A phenylalanine on a loop of the target, an MmcQ/YjbR family DNA-binding protein from Eubacteriales, lies where both helices of a 64-residue minibinder can reach it. All structures and changes in binding described here come from computation, not experiment.

The target sequence is: MTRDIFLSFCSTLELAEVYVPFALDPDTKAARHAGGKWFALLINLSGEDVINLKCDPVHGAFLRGSFEGVIPAYHMNKDHWISVYLERDVPDDLIQKLILDSYQLTAPKRKK

The starting binder is: SEAEREAIRLTGADMVRIARETPDPEFLGDMLQFVVGAMSEATGVSVAELERVKAAAVQQVRNE

That phenylalanine is Phe22. The binder's first helix follows the target loop from Pro21 to Leu24, while its second crosses target Trp38, Leu41 and Ile43 and meets another loop at Tyr74, His75 and Met76. Each variant is made from the working design, the best so far, and compared with it.

## Variant 1: Q33M

What happens when Q33M puts methionine in place of a glutamine on the second helix? The substitution is predicted to be harmless, with no real gain. Both side chains rest against target His75 and Met76, so the more hydrophobic one finds no new partner. The binder keeps Gln33.

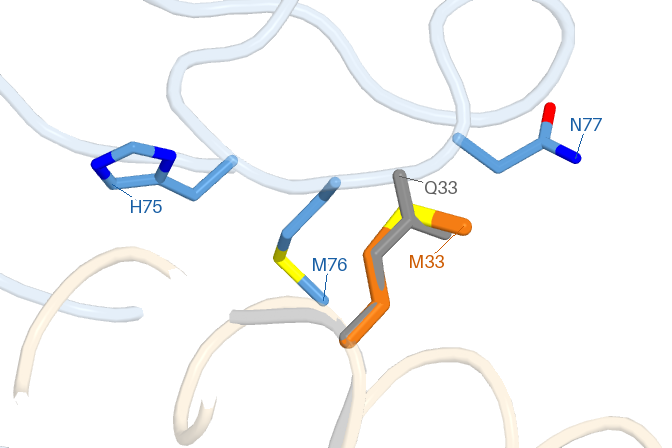
Q33M beside target His75, Met76 and Asn77, with the old side chain gray, the new one orange and target residues blue. Each close-up shows one of several predicted models, with close polar atoms joined by dashes; the description keeps to bonds found in a majority of the models.

## Variant 2: F34Y

Does it matter if F34Y adds a hydroxyl to a ring midway along the second helix? It is predicted to strengthen binding. The ring still lies among target Phe22, Leu41, Ile43, His75 and Met76, and the backbone hydrogen bond to His75 remains. It trades target Thr28 for Tyr74, while binder Met39 loses touch with target Asp25. No new hydrogen bond appears, so the gain may reflect a better fit. Tyr34 joins the working design.

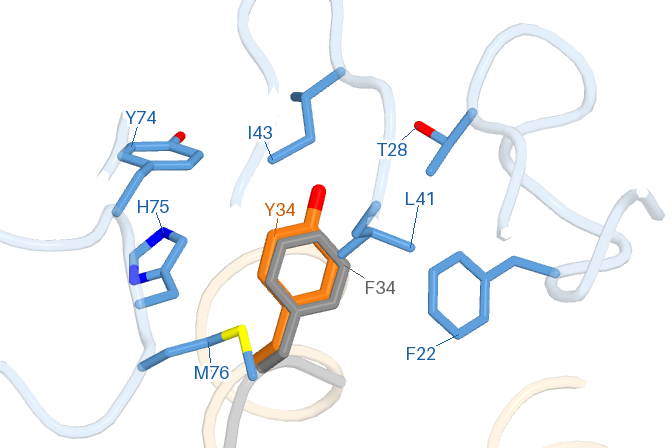
F34Y among target Phe22, Thr28, Leu41, Ile43, Tyr74, His75 and Met76.

## Variant 3: D14E

What comes of lengthening an acidic side chain on the first helix with D14E? Predicted binding stays about the same. Like aspartate, glutamate touches target Phe22 and hydrogen-bonds to the backbone of Ala23. Elsewhere the binder gains a contact with target Leu24 but loses others with Arg32, Trp38 and Thr106. The substitution is not kept.

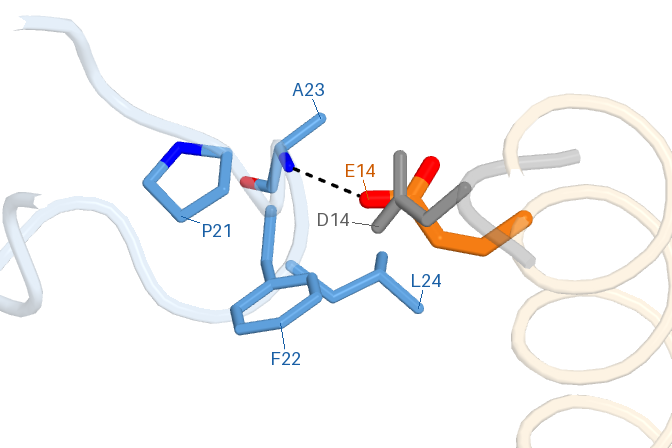
D14E beside target Pro21, Phe22, Ala23 and Leu24.

## Variant 4: I18W/D24V

How does the binder fare with I18W/D24V, which alters the first helix and the connecting loop? The pair is predicted to be severely damaging. Beforehand, binder Ile18 touches target Trp38, and binder Asp24 forms a salt bridge with target Lys37. The variant cannot be placed reliably on the target, so its contacts are unknown. Added bulk, lost charge or both could be responsible, and neither substitution is kept.

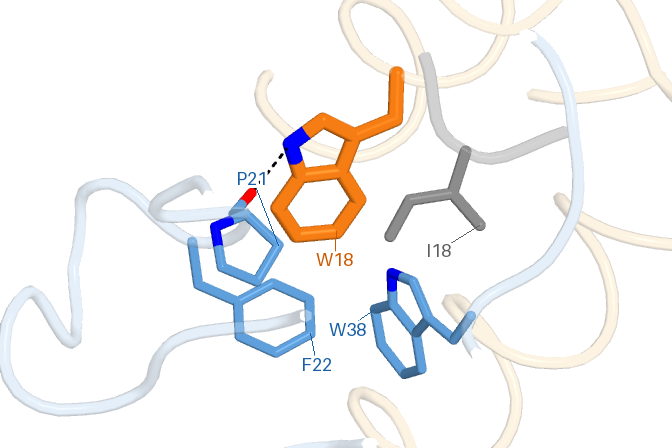
I18W with target Pro21, Phe22 and Trp38.

## Variant 5: D14E/F27Q

What if glutamate comes with a polar replacement early in the second helix, as D14E/F27Q? This is predicted to stabilize the complex greatly. Binder Glu14 now lies along target Phe22, Ala23 and Leu24, hydrogen-bonding to the backbone of the last two. Binder Gln27 gives up the phenylalanine's contacts with target Trp81 and Thr106, stays against Lys37 and Trp38, and adds a hydrogen bond to the Trp38 backbone.

Nearby, binder Glu26 gains salt bridges to target Lys37 and Lys54, although binder Glu21 loses its bridge to target Arg32. Since D14E alone changes little, the gain may come from Gln27 or from the combination. Both enter the working design.

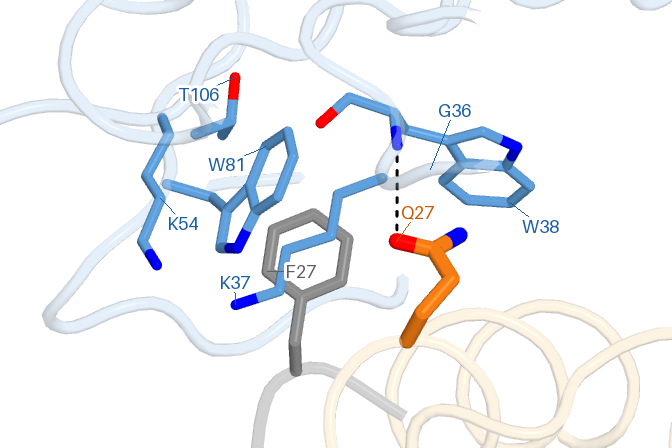
F27Q with target Gly36, Lys37, Trp38, Lys54, Trp81 and Thr106.

## Variant 6: E14Y

What does an aromatic ring do in place of the acid, as in E14Y? It is predicted to weaken binding sharply. Tyrosine still touches target Leu24 and bonds to its backbone, but the contacts with Phe22 and Ala23 are gone. A carboxylate can accept hydrogen bonds from neighboring backbone NH groups at once, which a lone hydroxyl on a bulky ring probably cannot match here. Binder Glu14 stays.

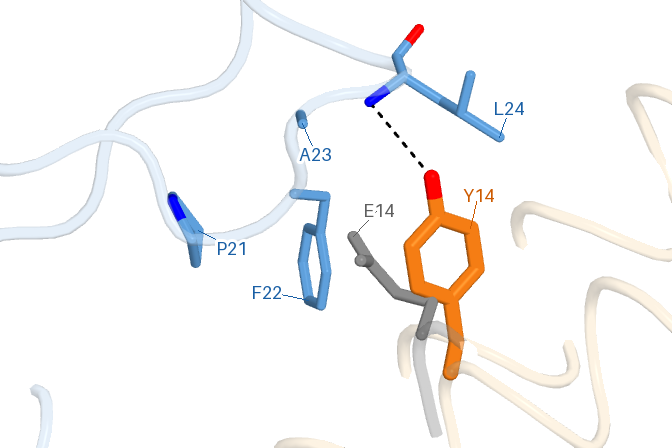
E14Y beside the target loop from Pro21 to Leu24.

## Variant 7: E14R/Q27S

What follows when E14R/Q27S reverses one charge and shortens another side chain? The combination is predicted to be very harmful. Binder Arg14 only grazes target Leu24, with none of glutamate's hydrogen bonds, and binder Ser27 keeps target Lys37 but loses Trp38. Binder Leu10 also parts from Leu24. With both positions losing contacts, this variant cannot apportion the blame, and it is set aside.

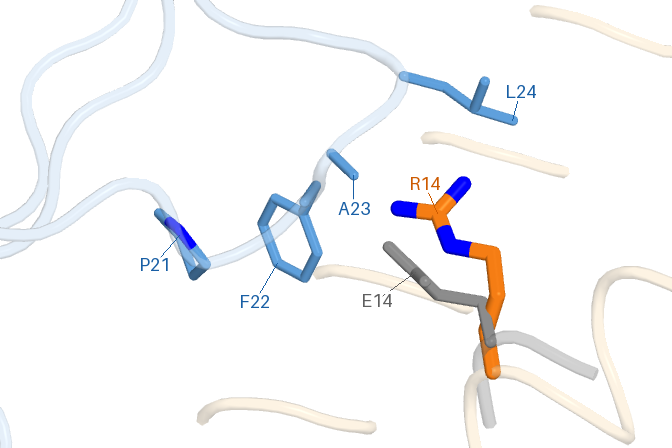
E14R with target Pro21, Phe22, Ala23 and Leu24.

## Variant 8: E14R

How does E14R behave on its own? It is predicted to destabilize the complex greatly, even with binder Gln27 in place. Arginine merely brushes target Phe22 and Leu24, the bonds to the loop backbone vanish, and binder Leu10 again loses Leu24. Arginine's side chain donates hydrogen bonds, whereas this spot appears to need an acceptor. The working design is unchanged.

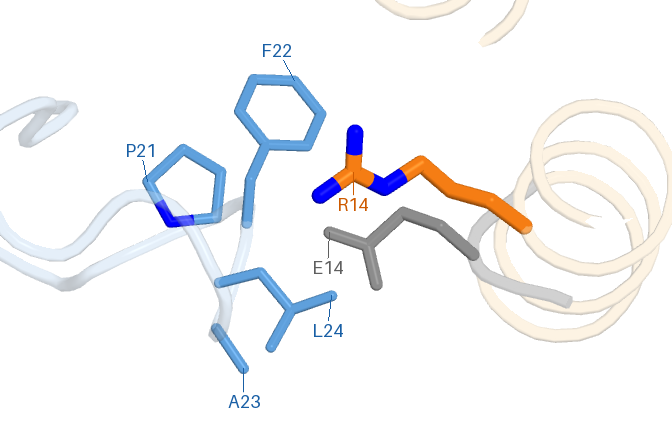
E14R beside the target loop from Pro21 to Leu24.

## Variant 9: L10F

What is the effect of L10F, a larger hydrophobic residue on the first helix? Binding is predicted to weaken. Leucine and phenylalanine both lean on target Leu24, so the contacts do not explain the difference. The binder retains Leu10.

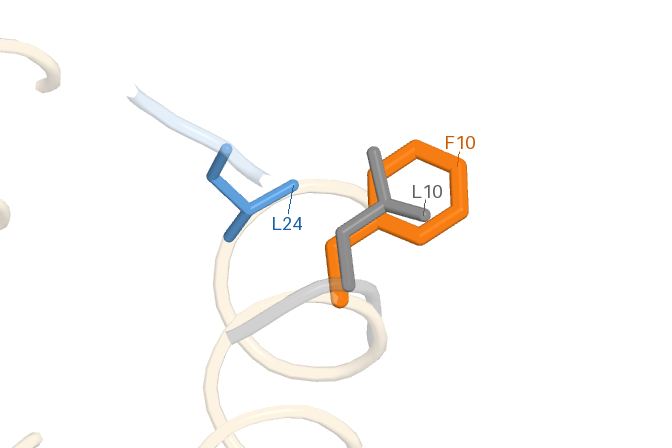
L10F next to target Leu24.

## Variant 10: E14K

How does a slender, flexible lysine fare in E14K? The substitution is predicted to be highly damaging. Where glutamate holds the backbone of target Ala23 and Leu24, lysine makes no lasting contact, and binder Leu10 comes away from Leu24 too. Lysine's charged amine cannot accept hydrogen bonds, which fits the inference that this loop suits an acid. Binder Glu14 remains.

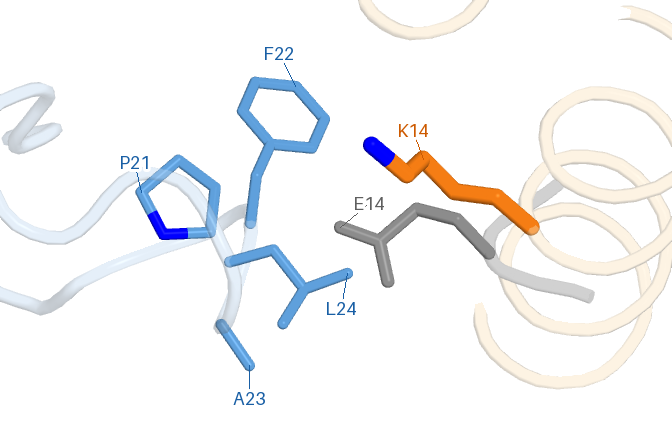
E14K with target Pro21, Phe22, Ala23 and Leu24.

## Variant 11: V35L

Does one more carbon on the second helix, from V35L, make a difference? It is predicted to be advantageous. Leucine meets target Phe22 as valine does, but other binder residues gain contacts: Met31 with target Phe22, Tyr34 with Met76, and Glu41 with His75. Leucine reaches farther and favors helices more than valine, which may seat this helix better. Leu35 is carried forward.

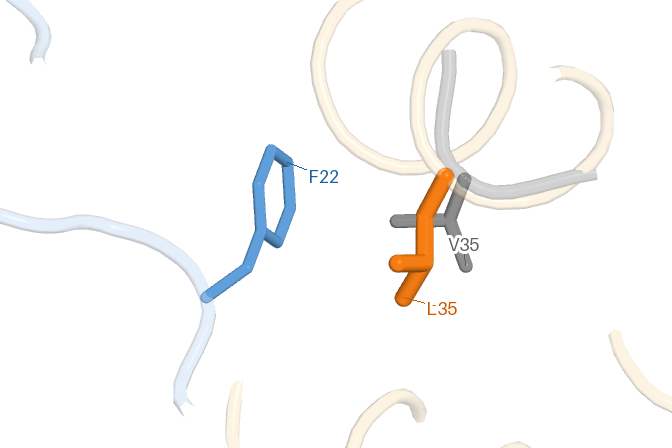
V35L next to target Phe22.

## Variant 12: E41V

What happens when E41V removes a charge late in the second helix? The change is predicted to be tolerated, leaving binding much as it is. Binder Glu41 hydrogen-bonds to target Tyr74 and His75, while valine hardly reaches either. Those bonds may be worth little because water competes for the same groups. With no gain, the working design keeps Glu41.

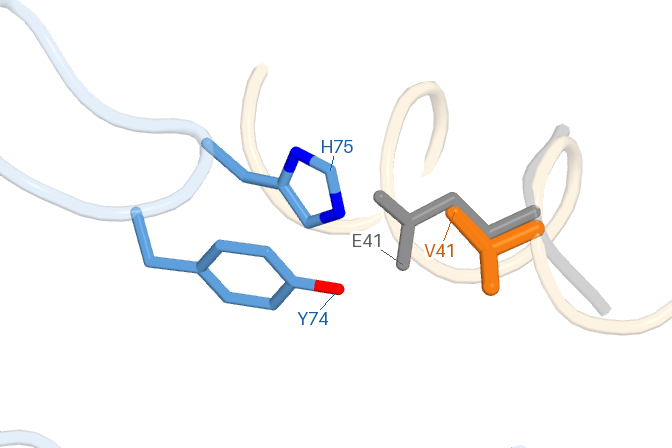
E41V beside target Tyr74 and His75.

## Variant 13: A38Q

And if A38Q extends a small side chain on the same helix? The predicted effect is neutral. Alanine only skims target Asp25 and His75, whereas glutamine settles against Asp25 and bonds to His75 through its own backbone. Binder Tyr34 loses contact with target Met76, perhaps offsetting these additions. The binder keeps Ala38.

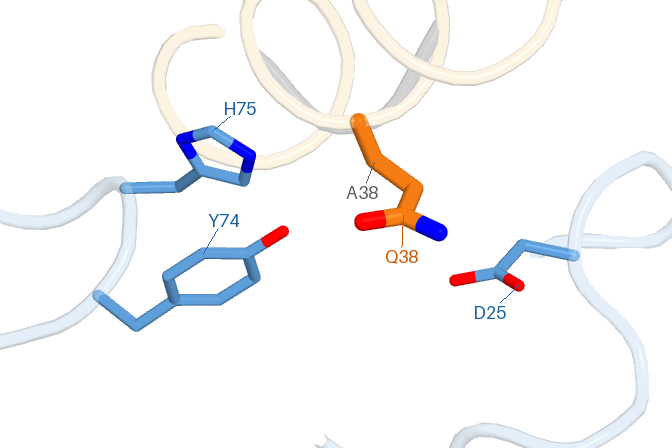
A38Q with target Asp25, Tyr74 and His75.

## Variant 14: D30E

What does a longer acid do on the second helix, in D30E? It is predicted to be harmless, though no more helpful than the original. Aspartate touches target Met76, while glutamate instead lies against target Trp81 and hydrogen-bonds to it. The exchange seems about even, and binder Asp30 stays.

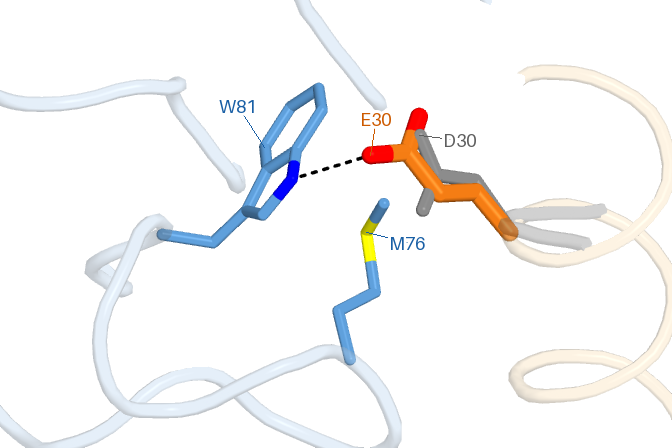
D30E with target Met76 and Trp81.

## Variant 15: M31I

How does M31I, an exchange of similarly sized hydrophobic residues, turn out? It is predicted to destabilize the complex. Both side chains reach target Phe22 and Trp38 from the second helix, so the contacts offer no explanation. Flexible methionine may adapt to the two rings better than branched isoleucine. Binder Met31 is retained.

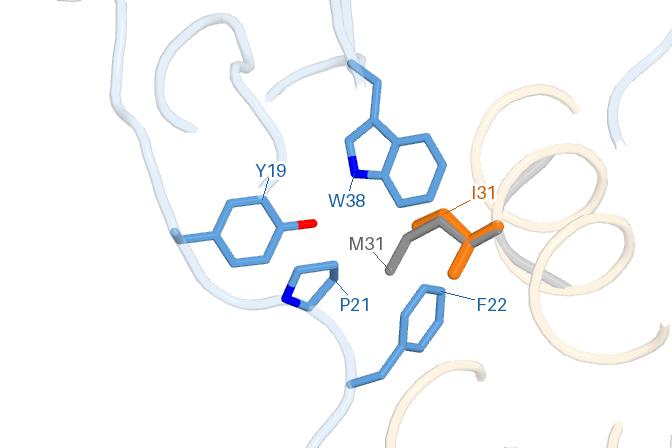
M31I among target Tyr19, Pro21, Phe22 and Trp38.

## Variant 16: L10F

What does L10F do now that the working design carries Leu35? Once more it is predicted to be harmful. Target Leu24 is still the only partner for either side chain, leaving the cause unclear, though the same result in two backgrounds suggests a local preference for leucine. Binder Leu10 stays.

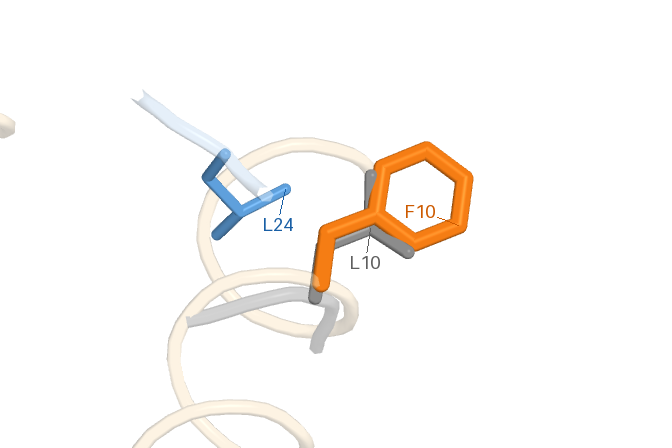
L10F beside target Leu24.

## Variant 17: D24W/Y34A

What if D24W/Y34A adds a ring to the binder's loop and takes one from its second helix? Binding is predicted to weaken greatly. Binder Trp24 lies against target Gly36 and Lys37, where aspartate makes only glancing contact with Lys37. Binder Ala34 keeps target Met76 and the backbone bond to His75, but loses Phe22, Trp38, Leu41 and Ile43.

Hydrogen bonds to target Pro21 and Leu24 and a salt bridge to Lys37 also disappear. Uncovering the hydrophobic patch is a plausible cause, but neither substitution is tested alone. Both are dropped.

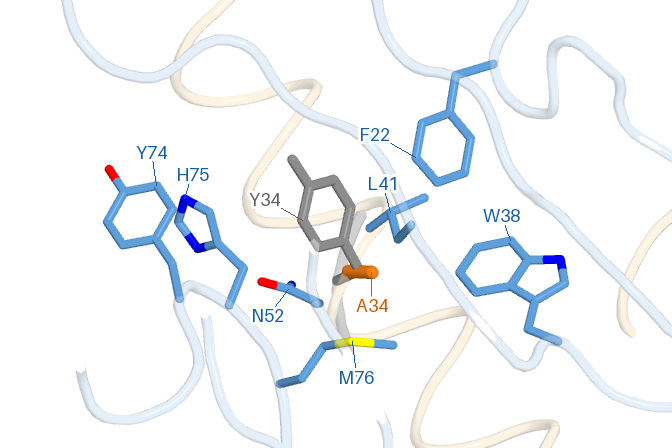
Y34A among target Phe22, Trp38, Leu41, Asn52, Tyr74, His75 and Met76.

## Variant 18: I18F

How does the first helix take an aromatic ring from I18F? The substitution is predicted to be strongly damaging. Isoleucine touches target Phe22, and phenylalanine reaches Pro21 as well. However, binder Arg17 loses its hydrogen bond to the Pro21 backbone, and binder Met31 loses Phe22. The ring probably crowds its neighbors, as tryptophan may in I18W/D24V. Binder Ile18 stays.

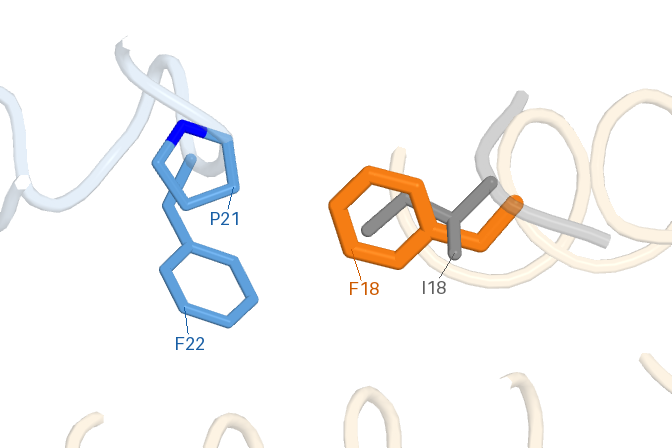
I18F beside target Pro21 and Phe22.

## The final design and what the target wants

The best design carries D14E/F27Q/F34Y/V35L and is predicted to bind far more strongly than the starting binder.

Its sequence is: SEAEREAIRLTGAEMVRIARETPDPEQLGDMLQYLVGAMSEATGVSVAELERVKAAAVQQVRNE

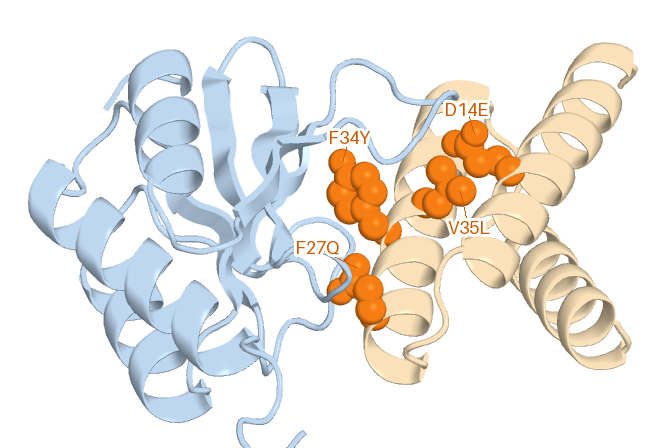
The whole final complex, with the target pale blue, the binder pale orange and side chains that differ from the start as orange spheres.

The predictions favor a closely fitted hydrophobic cluster around target Phe22. On the binder, that means isoleucine at 18, flexible methionine at 31, leucine at 35 and tyrosine at 34, whose ring also covers target Trp38, Leu41, Ile43 and Met76. Leucine at binder position 10 suits target Leu24.

Around this cluster, they favor polar groups that hold the target's backbone, above all an acid at binder position 14 facing target Ala23 and Leu24. Glutamate there is favored together with glutamine at 27, which bonds to the backbone of target Trp38. Binder Arg17 and Glu26 add a hydrogen bond and salt bridges, though neither is tested directly. Binder positions 30, 33, 38 and 41 each tolerate the one alternative tried, without predicted benefit.

The predictions disfavor a positive charge or tyrosine at binder position 14, phenylalanine at 10 or 18, isoleucine at 31 and, less certainly, loss of the ring at 34. An added contact is best judged together with whatever the neighboring residues give up.